# Shaping a minibinder against a PIN domain nuclease

A tyrosine sits at the heart of this site on a PIN domain nuclease from Thermoproteota, amid helical leucines and isoleucines bordered by charged residues. The binder, 81 residues long, meets it with two helices and their connecting loop.

Target sequence: MSYIDTSIIVAALDPQDPRFKKARALLEEEGDKVISEVVLAELASIVARREGITSSIASRLGLSREEALIAILLYILKRFNLRYKSIENTTRLPLIGKVYRPIATAVELAPWAKLRTLDLLHVAYVKLMKNGGEPIRKLVTADSDFKKARRLLKEEVCIDLHIITC

Starting binder: RRRRRRRRIREVLEALAALRRFKRFLRRVARRLRRIKYKPVGNPFIDDFFDNPDPIPKDTEEEVDRRRDRLRDRLDELERA

Predicted structure:
Amino acid sequence: MSYIDTSIIVAALDPQDPRFKKARALLEEEGDKVISEVVLAELASIVARREGITSSIASRLGLSREEALIAILLYILKRFNLRYKSIENTTRLPLIGKVYRPIATAVELAPWAKLRTLDLLHVAYVKLMKNGGEPIRKLVTADSDFKKARRLLKEEVCIDLHIITC
Amino acid sequence: RRRRRRRRIREVLEALAALRRFKRFLRRVARRLRRIKYKPVGNPFIDDFFDNPDPIPKDTEEEVDRRRDRLRDRLDELERA
Repeated sequence: MSYIDTSIIVAALDPQDPRFKKARALLEEEGDKVISEVVLAELASIVARREGITSSIASRLGLSREEALIAILLYILKRFNLRYKSIENTTRLPLIGKVYRPIATAVELAPWAKLRTLDLLHVAYVKLMKNGGEPIRKLVTADSDFKKARRLLKEEVCIDLHIITC
Repeated sequence: RRRRRRRRIREVLEALAALRRFKRFLRRVARRLRRIKYKPVGNPFIDDFFDNPDPIPKDTEEEVDRRRDRLRDRLDELERA
């Protein structure tokens, strides 16, 4: 099973992306694929900002922009056979109190990963999903900045990092 | 105790209403996609979206139905207590 980073999906949706062909082939050939709440949020933001796509689908189907966005997100999940998984629990951090578990996990990882916030959340979700029993073997991304986390992923999460490039 | 139970019942009823709205939305989109005479525009994503006869799958409706059934069971439990 592979955790799919947002960048792969975005590349697979844009024929002008130099990684488009590799990203499409990967998404169609990979077996079990999983995404998180962070990927869903990132996709929603990116699709919403692609006004030509959203507007075209909305007008042709007689949908609001919000309805079209939801339809597009559901289509992406189906088109690439992406399994969505959420983390629904909280934990307590000293002095801070109740914190959503992916956020708490990201806080714990931050000193070691040195990643941007959203990338750090991807790693936190992978760790939680794998510890929760998902047989995730690799994180797949088109973002070379993830190289910084290769050791952390291997040592703390026991998964491989697969980066696609042009 | 009684206020907490009433609040939870209200939350379950709101969740059931949201699932009904979502199921109607799924059916509306699927129905419109099946009826549309779409002319390709040269964008592979848009063209693929409209060329797919079932972009919102049947298993999504089945998952909505399962969530509805669980919420109905939850409501029955709360009303019995």

All structures, gains and losses described here are computational estimates, not measurements. Each step makes substitutions in the baseline, the best binder so far.

## 1. D48H

Binder Asp48, in helix 2, forms a salt bridge with target Arg24. Does D48H change the predicted hold on the target?

Yes, it weakens greatly, and no reliable pose emerges. Leaving Arg24 without an acidic partner is a likely cause.

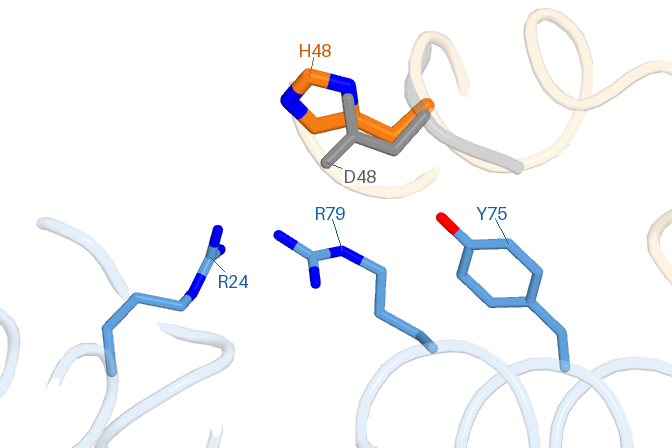
D48H, with the old side chain gray, the new one orange, and target Arg24, Tyr75 and Arg79 blue. In every panel, a dashed line is a polar contact in that particular model; the text counts only contacts that most of the models share.

## 2. R28L/R32K/D48H

In binder helix 1, Arg28 pairs with target Glu67, and Arg32 hydrogen-bonds to the target backbone at Leu61 and Gly62. Would R28L/R32K/D48H, which also replaces Asp48, help or hurt?

It is predicted to hurt badly, leaving the binder's placement uncertain. D48H alone may account for that.

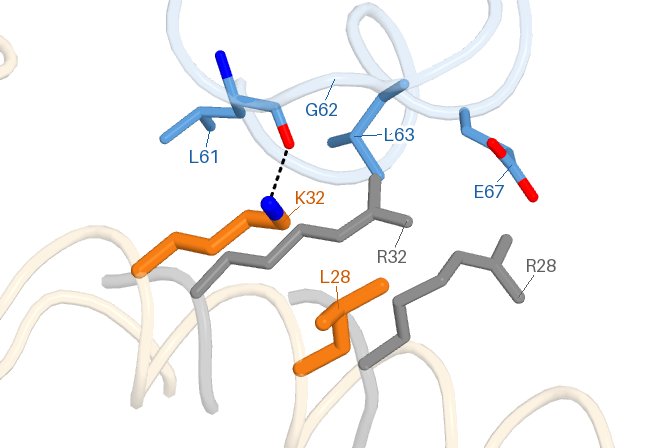
R32K and R28L with target Leu61, Gly62, Leu63 and Glu67.

## 3. P44E

Binder Pro44, early in helix 2, rests against target Pro15. How should P44E rank against the baseline?

Above it in predicted binding, so P44E is carried forward. Glu44 only grazes target Pro15, Phe20 and Arg24. These contacts explain little, though attraction to the arginine may contribute.

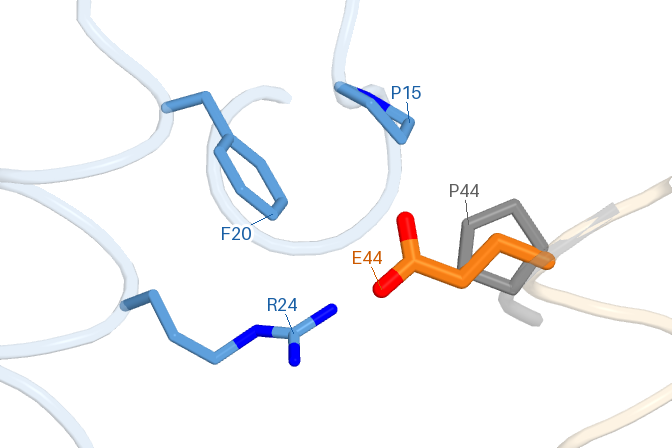
P44E with target Pro15, Phe20 and Arg24.

## 4. F45I

Binder Phe45, in helix 2, nestles among target Leu13, Ile53, Ile72 and Tyr75. With F45I, does the binder hold on any differently?

Yes, its modelled grip loosens. Ile45 keeps Leu13 and Ile53 but loses Ile72 and Tyr75, although binder Ile46 picks up target Ile57. Isoleucine seems too short to span the pocket.

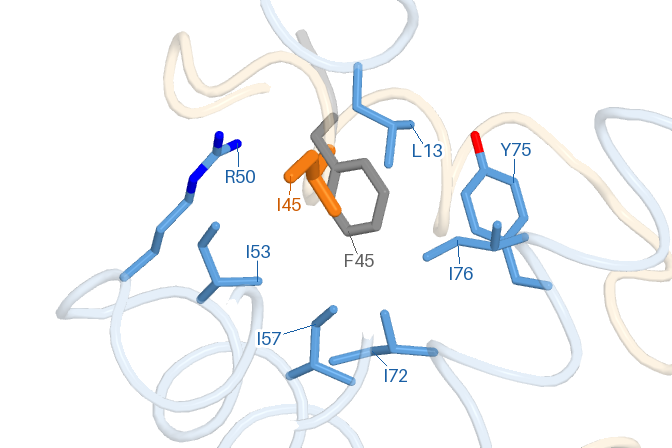
F45I with target Leu13, Ile53, Ile72 and Tyr75.

## 5. F25Y/R28L/F45I

In binder helix 1, Phe25 lies against target Glu67 and Ile70, beside the Arg28 salt bridge. Would F25Y/R28L/F45I, which also alters the pocket residue, help or hurt?

Hurt, by prediction. Tyr25 adds hydrogen bonds to the target backbone at Glu67 and Ala71, but Leu28 gives up the salt bridge and Ile45 again falls short. Those losses could mask any benefit from the tyrosine.

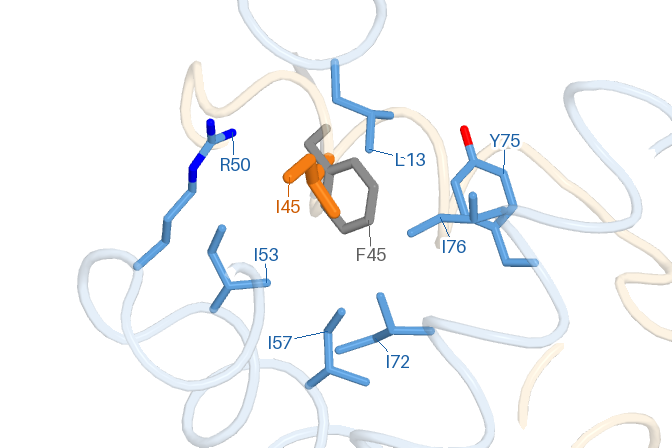
F45I amid target Leu13, Ile53, Ile72 and Tyr75.

## 6. R32M/V41Q/P55E

Binder Arg32 bonds to the target backbone, Val41 in the loop brushes target Arg60, and Pro55 in helix 2 leans on target Tyr75. Where should R32M/V41Q/P55E rank?

Far below the baseline in computed binding, with no dependable pose. Methionine cannot replace the arginine's hydrogen bonds, but any of the substitutions could be responsible.

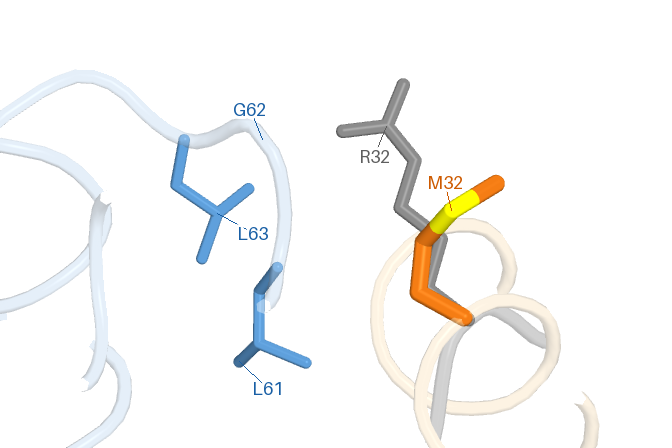
R32M with target Leu61, Gly62 and Leu63.

## 7. I36E

Ile36, in the binder's loop, lies against target Arg60. Does I36E alter the predicted hold?

Yes, it drops sharply, and the pose becomes uncertain. Glutamate looks like a natural partner for arginine, but this contact may depend on nonpolar packing against the arginine's carbon chain.

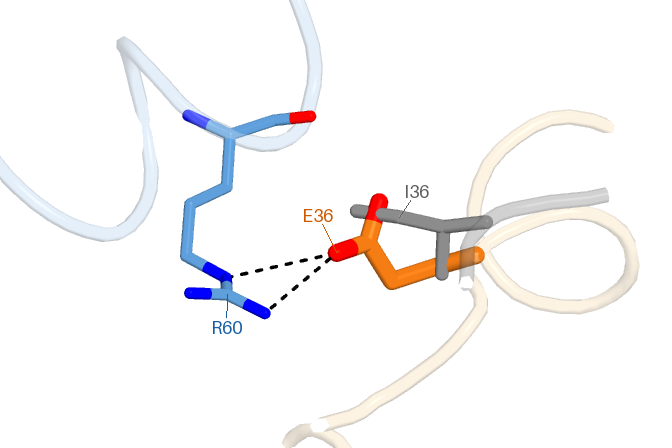
I36E with target Arg60.

## 8. F25M/L33N/K39R

Binder Phe25 meets target Glu67 and Ile70, Leu33 in helix 1 covers target Leu61, and Lys39 in the loop skims target Arg60. Would F25M/L33N/K39R help or hurt?

It hurts the modelled interaction greatly, and no convincing complex forms. Polar asparagine probably suits Leu61 poorly, though its effect is not isolated.

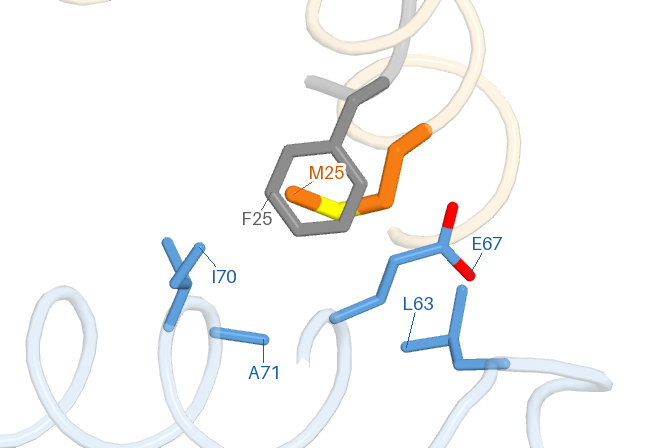
F25M with target Leu63, Glu67, Ile70 and Ala71.

## 9. F49M

Binder Phe49, in helix 2, is surrounded by target Ile57, Leu61, Ala71, Ile72 and Tyr75. How should F49M compare with the baseline?

Its predicted binding falls far below, without a trustworthy pose. Methionine is also hydrophobic, so the ring's breadth and rigidity probably matter.

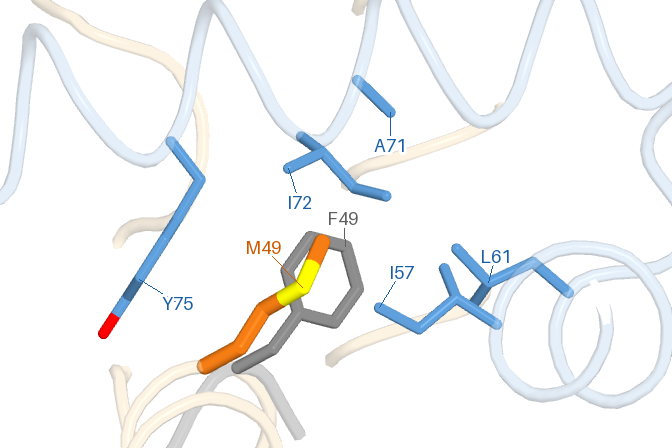
F49M with target Ile57, Leu61, Ala71, Ile72 and Tyr75.

## 10. F50M

Next along the binder, Phe50 contacts target Ile57, Arg60 and Leu61. Does swapping in F50M change the hold?

Yes, it is predicted to weaken. Met50 retains Arg60 and Leu61 but loses Ile57, suggesting that a ring covers this patch more fully.

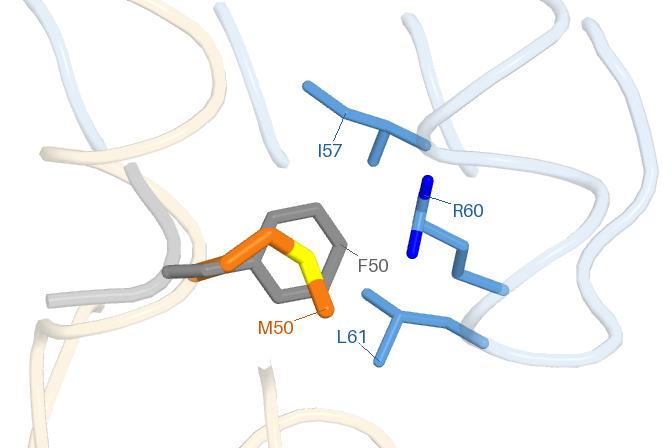
F50M with target Ile57, Arg60 and Leu61.

## 11. P57I

Binder Pro57, in helix 2, sits against target Leu74 and Lys78. Would P57I help or hurt?

It is expected to hurt. The new isoleucine finds no lasting contact, and binder Asp54 loses its backbone hydrogen bond to target Lys78. Gains elsewhere, including a salt bridge from binder Asp48 to target Arg79, apparently do not compensate.

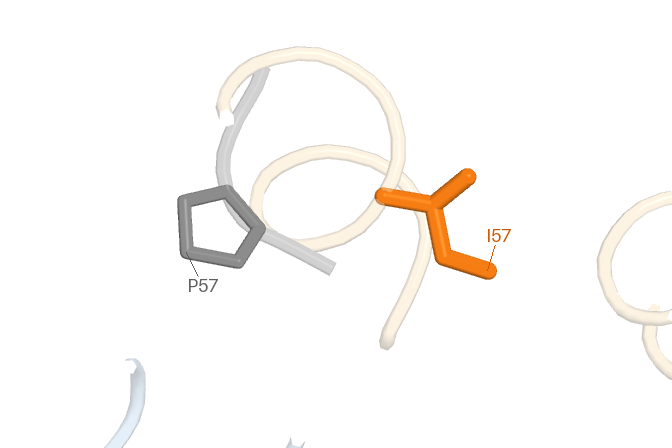
P57I, with the old binder laid onto the new pose.

## 12. P57Q

Where should P57Q rank, with a polar side chain replacing the proline against target Leu74 and Lys78?

Below the baseline in predicted binding. Gln57 has no steady partner, and the backbone bond to Lys78 disappears again. Proline may set a local shape that favors this bond.

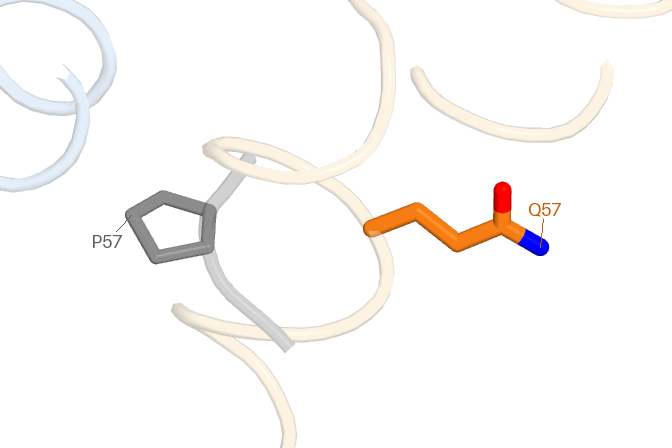
P57Q, with the old binder superimposed on the new pose.

## 13. F22L/R28D/R32Q

In binder helix 1, Phe22 lightly meets target Ile70 and Leu74, while Arg28 and Arg32 engage target Glu67 and the nearby backbone. Does F22L/R28D/R32Q change the grip?

Yes, the computed grip is far weaker, with no settled placement. Asp28 may repel Glu67 and Gln32 may not reach the backbone, but their effects cannot be separated.

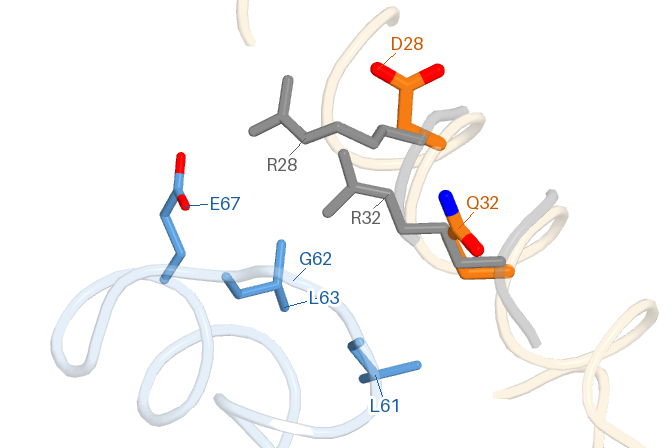
R32Q and R28D with target Leu61, Gly62, Leu63 and Glu67.

## 14. P57N

Would P57N, a shorter amide in place of the proline touching target Leu74 and Lys78, help or hurt?

Hurt, in the prediction. Asn57 makes no persistent contact, and the bond to Lys78 is lost, although binder Asp48 gains hydrogen bonds to target Tyr75. Polar and nonpolar replacements fare alike, which points to proline's geometry.

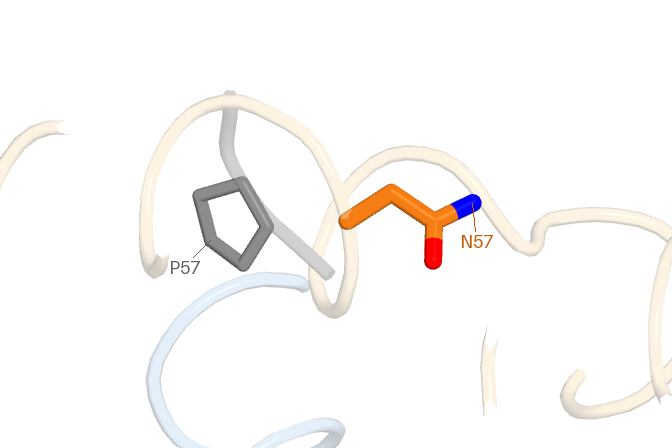
P57N, with the old binder overlaid on the new pose.

## 15. R32M/E44Q/D48F

Binder Arg32 bonds to the target backbone, Glu44 lies near target Arg24, and Asp48 now only brushes target Tyr75. How should R32M/E44Q/D48F rank?

Far below the baseline in modelled binding, with an unreliable pose. Removing both acids near Arg24 is a plausible cause, as is losing the backbone bonds.

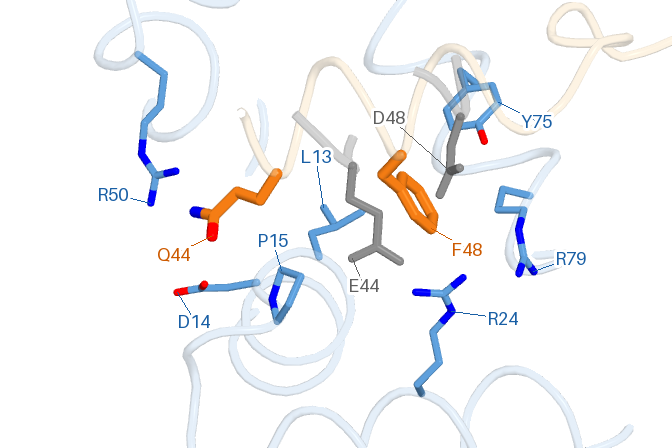
D48F and E44Q with target Pro15, Arg24, Tyr75 and Arg79.

## 16. I36V/D54L/P55G

Binder Ile36 touches target Arg60, Asp54 bonds through its backbone to target Lys78, and Pro55 rests on target Tyr75. Does I36V/D54L/P55G hold on any differently?

Yes, the predicted hold slackens. Val36 and Gly55 scarcely reach the target, Leu54 has no stable contact, and binder Pro57 leaves target Leu74. Reduced packing and glycine's flexibility may both contribute.

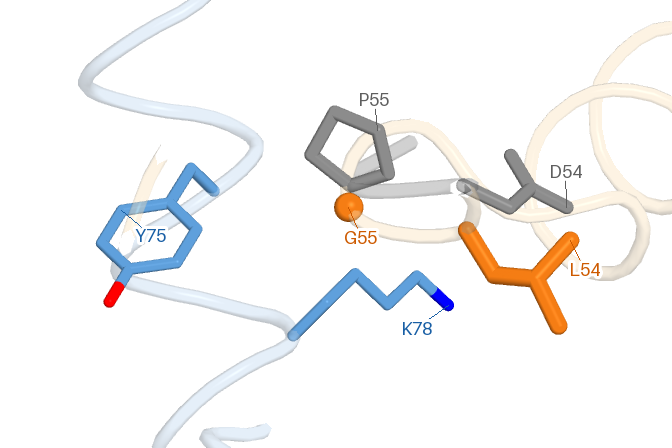
P55G and D54L with target Tyr75 and Lys78.

## 17. F45Y

Binder Phe45 fills the pocket lined by target Leu13, Ile53, Ile72 and Tyr75. Would F45Y help or hurt?

It is predicted to hurt severely, leaving no credible pose. The added hydroxyl probably finds neither room nor a hydrogen-bonding partner.

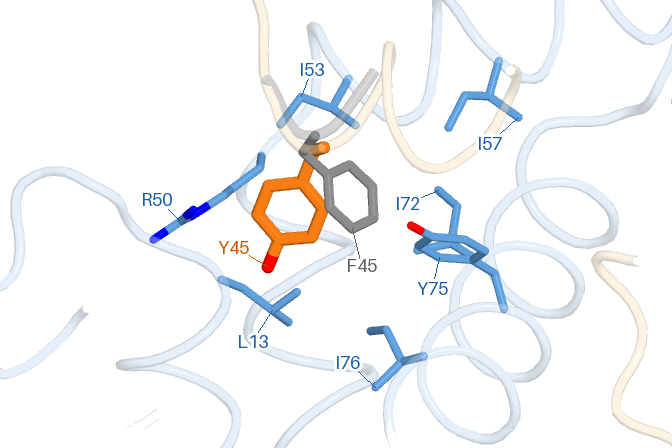
F45Y with target Leu13, Ile53, Ile72 and Tyr75.

## 18. F25Y/D48H/P53M

Binder Phe25 lies on target Glu67 and Ile70, Asp48 grazes target Tyr75, and Pro53 in helix 2 has no consistent contact. Where should F25Y/D48H/P53M rank?

Far above the baseline in predicted binding, so all three substitutions are kept. Tyr25 hydrogen-bonds to the target backbone at Glu67 and Ala71. His48 hydrogen-bonds to target Tyr75 and presses against it and Arg79, while Met53 covers target Ala71 and Tyr75.

No single substitution can take the credit. Binder Glu44 now forms a salt bridge with target Arg24, which may explain why D48H is tolerated here after proving costly in step 1.

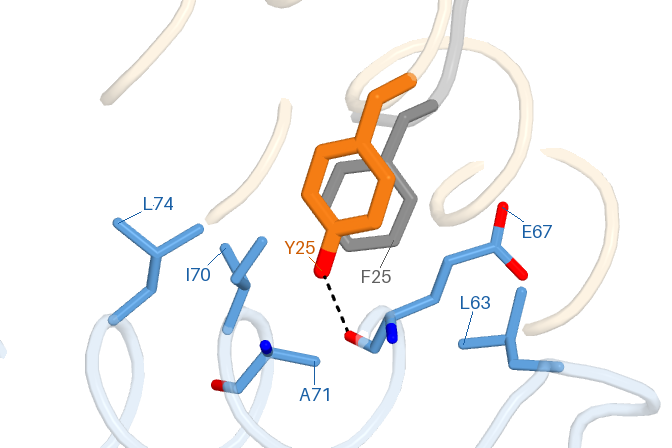
F25Y with target Glu67, Ile70, Ala71 and Leu74.

## What the target wants

The best design carries F25Y/P44E/D48H/P53M and is predicted to bind far better than the start, with a confidently modelled interface.

Final binder: RRRRRRRRIREVLEALAALRRFKRYLRRVARRLRRIKYKPVGNEFIDHFFDNMDPIPKDTEEEVDRRRDRLRDRLDELERA

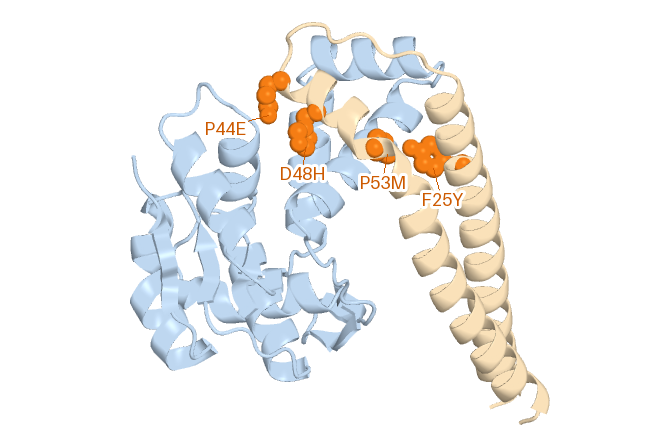
The final complex, with the target pale blue, the binder pale orange and side chains that differ from the start as orange spheres.

The predictions favor phenylalanines at binder positions 45, 49 and 50, covering the hydrophobic surface between target Ile53, Leu61 and Tyr75. Around that core, they favor the combination of binder Tyr25, which reaches the target backbone, with His48 and Met53, which flank target Tyr75.

At the rim, the favored binder offers an acid to target Arg24, keeps arginines at positions 28 and 32 for target Glu67 and the nearby backbone, and sets nonpolar Leu33 and Ile36 against target Leu61 and Arg60. Evidence for positions 28, 32 and 33 comes only from combined substitutions.

The predictions argue against shrinking the core rings, adding a hydroxyl at binder position 45, placing an acid at 36, replacing binder Pro57, or leaving target Arg24 unpaired.